Side-chain changes in a minibinder designed against a Bacillales dehydrogenase

Target, a dehydrogenase from Bacillales (possibly one domain of it): MSQLYRITRAFQENGESEASGISLEECKAYFASKPDFTYTTVFTVKGQTTMSIEGEFFMWSFGEAQIPFRHFQGDIYVSGTNKAVIPIMMEVAGDLRADVAEA

Starting binder: ETLIIEFRRDGGSTIELTSRQREALRELFDAFIGGEIDRREAVRRFFRILLAAAEDVSEDDLDFDLSADEEILLTFAFNHYFIRITEDEDEQ

The predicted pose of the binder on its target:
Amino acid sequence: MSQLYRITRAFQENGESEASGISLEECKAYFASKPDFTYTTVFTVKGQTTMSIEGEFFMWSFGEAQIPFRHFQGDIYVSGTNKAVIPIMMEVAGDLRADVAEA
Amino acid sequence: ETLIIEFRRDGGSTIELTSRQREALRELFDAFIGGEIDRREAVRRFFRILLAAAEDVSEDDLDFDLSADEEILLTFAFNHYFIRITEDEDEQ
């Protein structure tokens, strides 16, 4: 349903410190190597009104869909609303030596 | 590191919330933490408060359905404000 996941190192030894999390630099370097991800600092949706939020976003392209991965304070947040994201979310977590948890 | 929601126009600017609206958000977060409502319900109530403020109307006058993309954006926004409020409490 409307689940929010996070890719995190917080459950590992010393993982509760932000300094031990996934740094933004590591995150940017990782996603730069992934052809289906595009970095942006603004996520915009047009609907009843146009809404925008600022942040560190890595937009996953899957067909016509654009699904955001957001880096914030050492974690990467991913919405589970579209379940097609789950395999790539697990791949990213494994590549970053991190865990997936409900946010 | 503040996440700011902008409702574009037209006019679209940062939403200013009254003291009552900020208290309603705090009550909403408390209900979510306490397990009284799930995340989907919390995100819908979060948006209703923001949209009422942005449109300068009563929440009771709003009728909407959220698309999947709208729900995704609002979930990130809700999560961000939730974290921000928790950080403020830790500093007191």

All structures and binding outcomes described here were computed, not measured by experiment.

1. The first step made the binder changes Asp69Val + Asn79Asp in helix 3, where Asp69 had touched target Val45 and Asn79 had touched target Leu4 and Tyr77. Predicted binding dropped sharply, and no reliable complex emerged. A charge beside those largely nonpolar residues may have been costly, but neither change was tested alone.

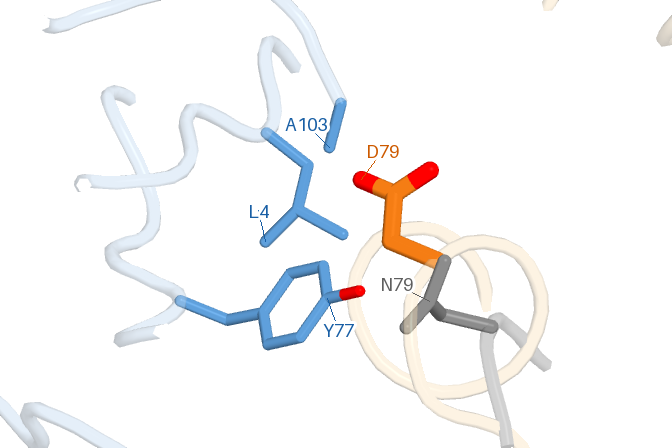
Asn79Asp laid onto the earlier pose near target Leu4, Tyr77 and Ala103, with the old side chain gray, the new one orange and target residues blue. In every panel, a dashed line is a polar contact in that particular model; a bond that most other predictions lack is treated as absent in the text.

2. Ile4Val shortened a residue in binder strand 1 that only grazed target Ser52. The computed interaction was undisturbed. Valine grazed the same serine, so the missing carbon had probably contributed little.

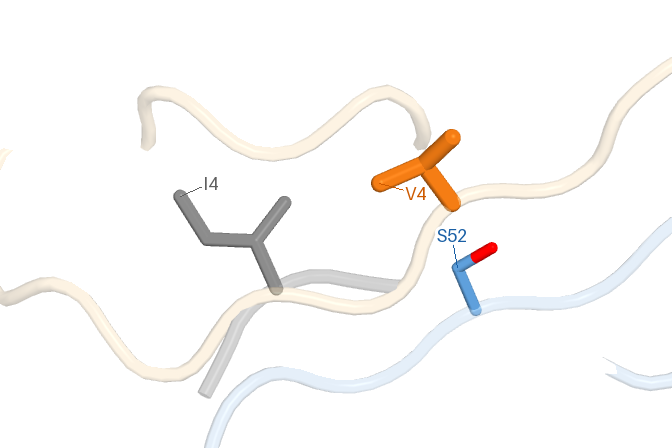
Ile4Val near target Ser52, with the old binder laid onto the new pose.

3. Leu73Glu replaced a helix 3 residue nestled among target Phe43, Thr44, Val45, Met51 and Ile53. The model suggested much looser binding than for the current lead. No dependable pose was found, probably because this greasy patch could not compensate a carboxylate for the loss of its surrounding water.

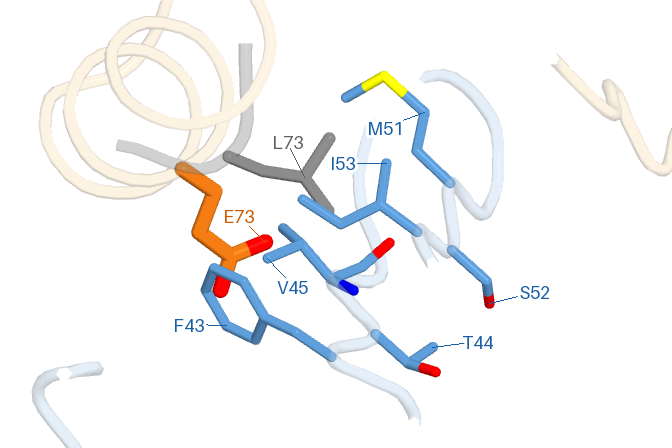
Leu73Glu laid onto the earlier pose among target Phe43, Thr44, Val45, Met51, Ser52 and Ile53.

4. Phe76Ala removed a helix 3 ring that lay against target Leu4, Pro68, Arg70, Tyr77 and Val78. Predicted binding worsened greatly, and the binder could not be placed with confidence. A lone methyl group presumably left too much of this hollow empty.

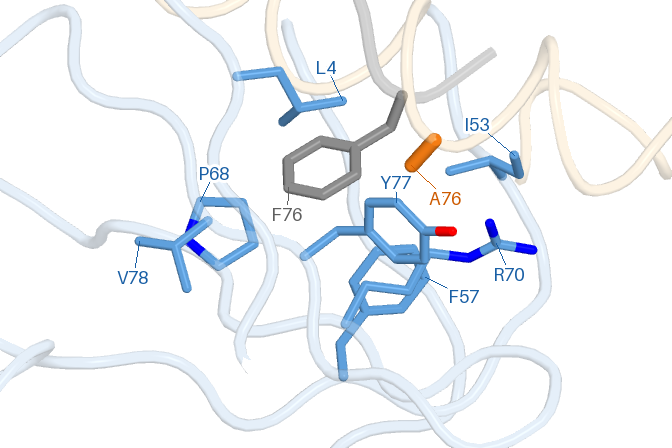
Phe76Ala with target Leu4, Ile53, Phe57, Pro68, Arg70, Tyr77 and Val78.

5. Glu6Arg + Phe64Leu altered binder Glu6, in strand 1 close to the like charge of target Glu54, and the loop residue Phe64, which brushed target Gln48. Expected binding stayed level. Arg6 only skimmed target Thr50, Met51 and Ser52, forming no salt bridge, while Leu64 still brushed Gln48. Removing the apparent repulsion brought no evident gain in this pairing.

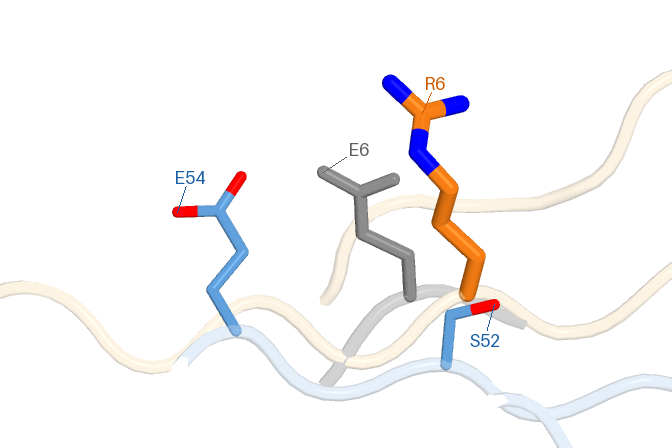
Glu6Arg with target Ser52 and Glu54.

6. Ile83Thr put a smaller, polar residue where helix 3 rested on target Phe72. The modeled interaction was essentially unaffected. Thr83 made no lasting contact, binder Asn79 lost target Tyr77, and binder His80 lost its hydrogen bond to target Arg70, while binder Phe64 settled against target Gln48. This end of the helix appeared forgiving.

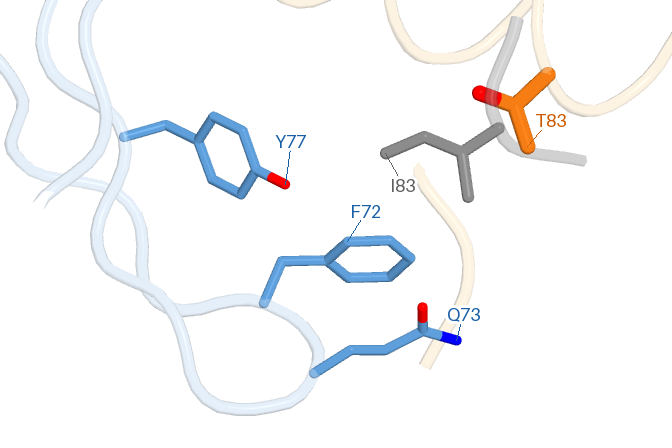
Ile83Thr with target Phe72, Gln73 and Tyr77.

7. Glu6Tyr + Arg84Met again removed the binder acid near target Glu54, along with a helix 3 arginine that had no stable target contact. The modeled complex indicated tighter binding, and this variant became the current lead. Tyr6 lay against target Ser52, paired with its backbone and hydrogen-bonded to Glu54. Met84 merely brushed target Phe72 and Gln73, and binder Phe76 gained target Ser79. Exchanging repulsion for a hydrogen bond and strand pairing was a plausible cause, although the two changes were not separated.

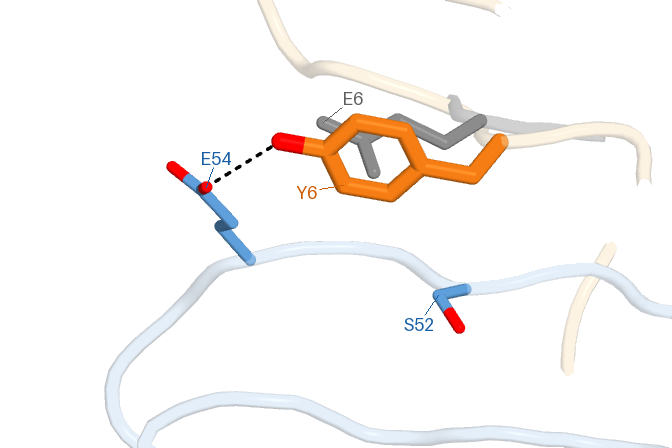
Glu6Tyr with target Ser52 and Glu54.

8. Ile5Leu + Leu50Asn changed a strand 1 residue that leaned on target Ile53 and a helix 2 residue without persistent target contact. Predicted binding held. Leu5 only lightly touched target Ser52 and Ile53, and Asn50 stayed clear, suggesting that neither original side chain was essential.

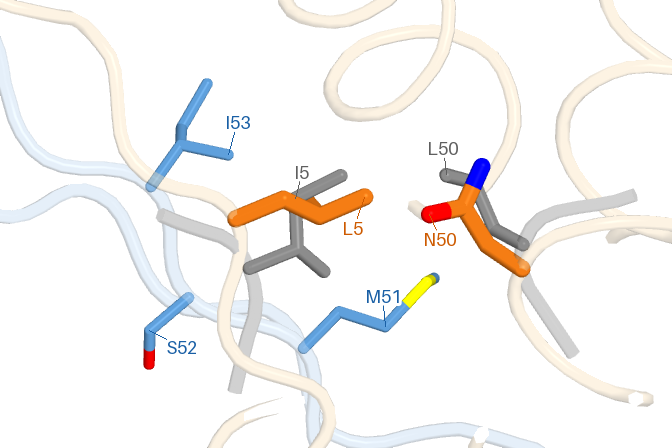
Ile5Leu + Leu50Asn with target Met51, Ser52 and Ile53.

9. Ile4Val + Leu50Asn revisited binder Ile4, now grazing target Ser52, Ile53 and Glu54, and the non-contacting binder Leu50. Computed binding remained level. Val4 skimmed target Thr50 and Ser52, and Asn50 again found no partner. Binder Arg39 and Arg40 reached target Gln3 and binder Asp65 gained a backbone hydrogen bond to target Gln48, while binder Glu71 lost its bond to target Ser2. These peripheral shifts apparently mattered little overall.

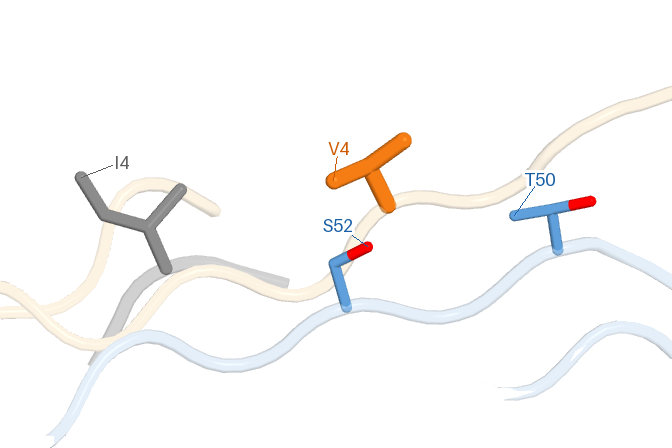
Ile4Val near target Thr50 and Ser52, with the old binder laid onto the new pose.

10. Asn79Trp enlarged the helix 3 residue lying against target Leu4 and Tyr77. The predicted interaction was undermined. Tryptophan kept both partners and added target Ala103, but binder Phe76 lost target Ser79. The bulky ring may have nudged the helix out of its seat, despite touching more of the target.

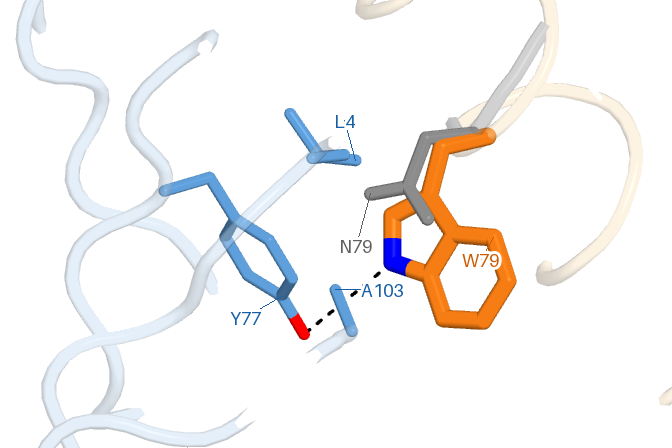
Asn79Trp with target Leu4, Tyr77 and Ala103.

11. Phe7Leu + Leu73Phe altered binder strand 1 where it met target Thr49 and Met51, and helix 3 at the patch around target Phe43 and Met51. The model pointed to looser binding than for the current lead. Leu7 kept only Met51, and Phe73 traded target Thr44 for Ser52. Binder Ile5 and Asp69 also lost target Ile53 and Val45, respectively. Crowding at binder position 73, reduced coverage at position 7, or both could have been responsible.

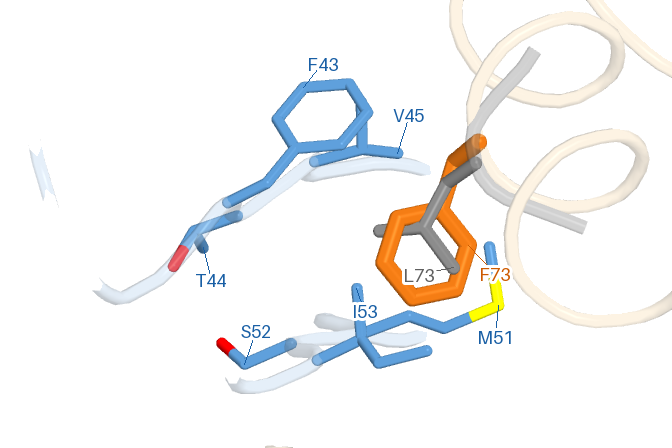
Leu73Phe with target Phe43, Thr44, Val45, Met51, Ser52 and Ile53.

12. Asp10Glu lengthened an acidic binder loop residue that had no regular contact with the target. Expected binding held. Glutamate likewise found no partner, as might be anticipated for a conservative change away from the interface.

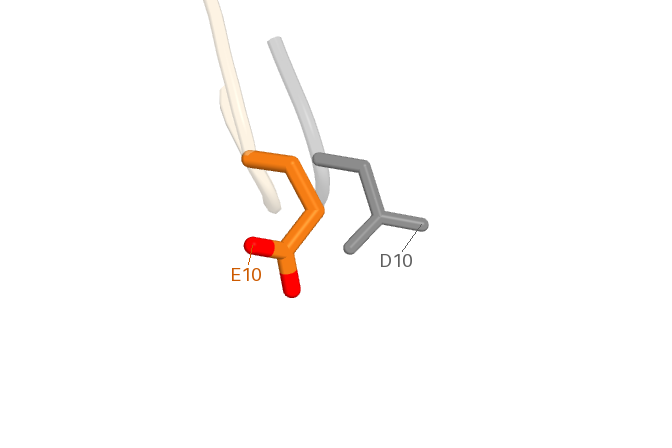
Asp10Glu, with no target residue near enough to be drawn.

13. Phe76Val shrank the binder side chain that touched target Leu4, Pro68, Arg70, Tyr77, Val78 and Ser79. Predicted binding stayed about level. Valine instead met target Ile53 and Phe57, binder Ile4 paired with the backbone of target Glu54, and binder Glu71 lost its hydrogen bond to target Ser2. Taken with the alanine result, this implied a need for some nonpolar bulk, though not for a ring.

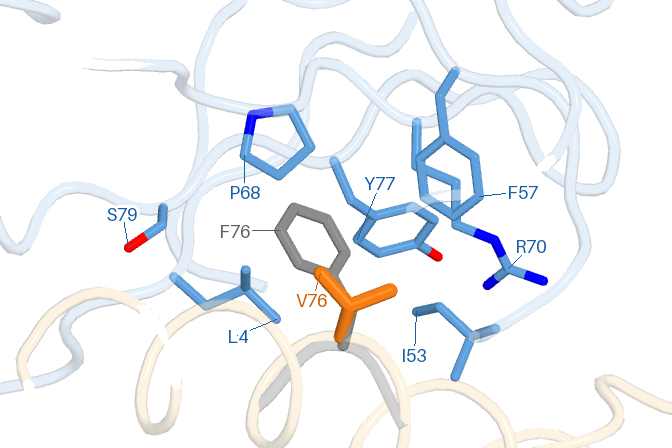
Phe76Val with target Leu4, Ile53, Phe57, Pro68, Arg70, Tyr77 and Ser79.

14. Leu73Trp + Phe76Asp replaced the binder residues in both the target's Phe43 and Met51 patch and its Pro68 and Tyr77 hollow. The computed interaction was severely undermined, leaving no trustworthy pose. Either an oversized ring in the first site or a buried charge in the second might have sufficed.

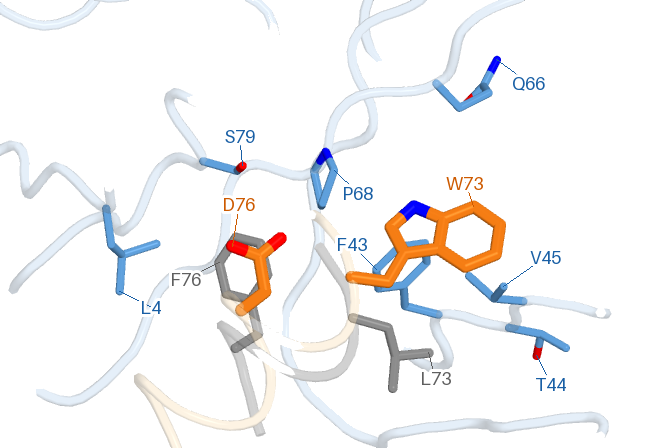
Leu73Trp + Phe76Asp laid onto the earlier pose with target Leu4, Phe43, Thr44, Val45, Gln66, Pro68 and Ser79.

15. Asp69Lys + Phe76Leu reversed the binder charge beside target Val45 and replaced the ring lying against target Pro68, Tyr77 and their neighbors. The modeled complex suggested tighter binding, and both changes joined the current lead. Lys69 still touched Val45, while Leu76 contacted target Phe43, Ile53 and Pro68. Leucine may have fitted the hollow more comfortably, and lysine's hydrocarbon stem could have suited the valine, but their contributions could not be separated.

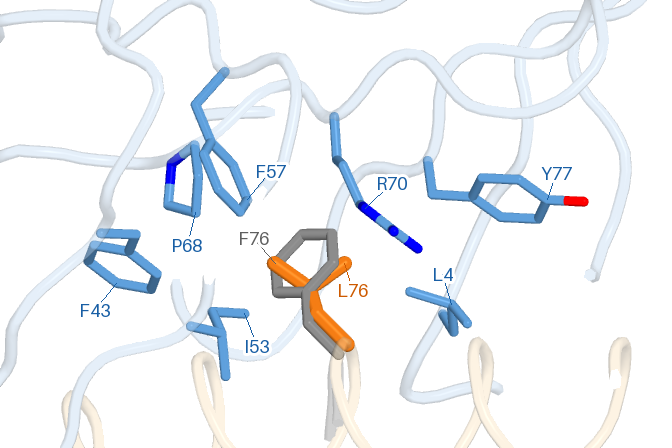
Phe76Leu with target Leu4, Phe43, Ile53, Phe57, Pro68, Arg70 and Tyr77.

16. Ala77Met extended a helix 3 residue that scarcely reached target Ile53. Predicted binding improved, and the change was carried forward. Met77 now rested on Ile53. Binder Ile5 also gained contact with target Thr49 and backbone pairing with target Thr50, while binder Phe7 paired with the backbone of target Ser52. The flexible, nonpolar side chain probably filled a gap and helped the two strands align.

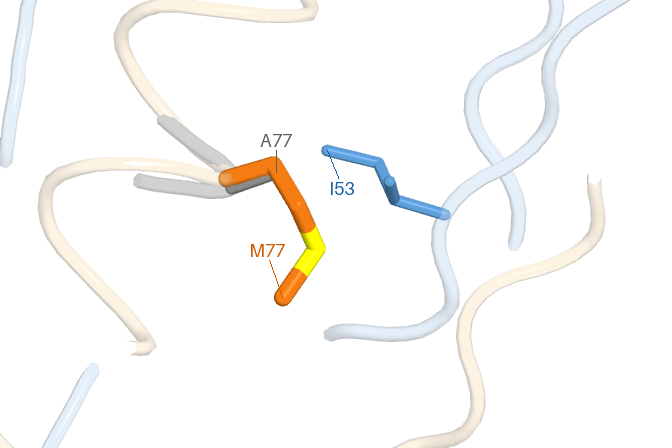
Ala77Met with target Ile53.

17. Phe47Tyr + Asn79Asp added a hydroxyl to a helix 2 ring touching target Gln48, Thr49 and Met51, and a charge where helix 3 met target Leu4 and Tyr77. Predicted binding dropped steeply, so the current lead was retained. The binder adopted a different pose, with Tyr47 keeping only Met51 and Asp79 hydrogen-bonding to target Ser79 and Thr81. As in step 1, aspartate may have been unsuited to the original site, but it was again not tested alone.

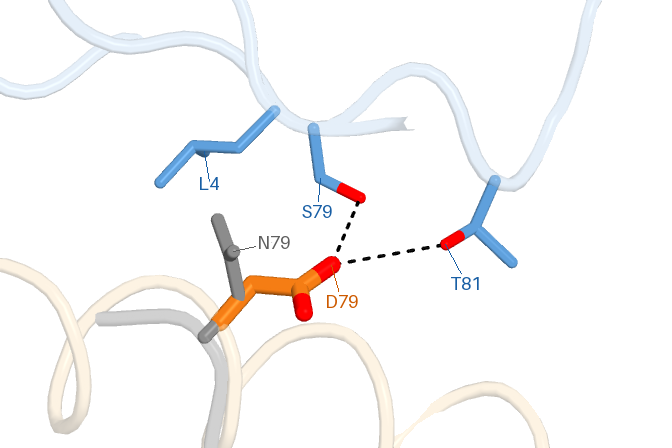
Asn79Asp with target Leu4, Ser79 and Thr81, the old binder laid onto the new pose.

The best design came from step 16 and carried Glu6Tyr + Asp69Lys + Phe76Leu + Ala77Met + Arg84Met. It was predicted to bind far better than the starting binder, with a confidently modeled interface.

Final binder: ETLIIYFRRDGGSTIELTSRQREALRELFDAFIGGEIDRREAVRRFFRILLAAAEDVSEDDLDFDLSAKEEILLTLMFNHYFIMITEDEDEQ

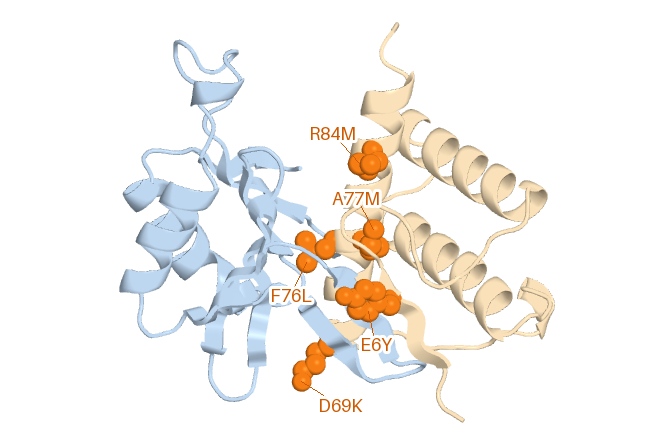
The whole final complex, with the target pale blue, the binder pale orange and side chains differing from the start as orange spheres.

The predictions favored a nonpolar face on binder helix 3, sized to fit the target surface formed by Phe43, Val45, Met51, Ile53, Pro68 and Tyr77. This meant leucine at binder position 73, a nonpolar side chain larger than alanine at 76 (leucine in the best design), and methionine at 77 to reach target Ile53. Alongside it, they favored backbone pairing of binder strand 1 with target Thr50, Ser52 and Glu54, with tyrosine at binder position 6 hydrogen-bonding to Glu54. Binder positions 4, 10, 50 and 83 tolerated the changes tried.

The predictions disfavored glutamate at binder position 73, alanine at 76 and tryptophan at 79, where the small, neutral asparagine was retained. Aromatic rings at 73 and aspartate at 76 or 79 also appeared worth avoiding, although that evidence came only from paired changes.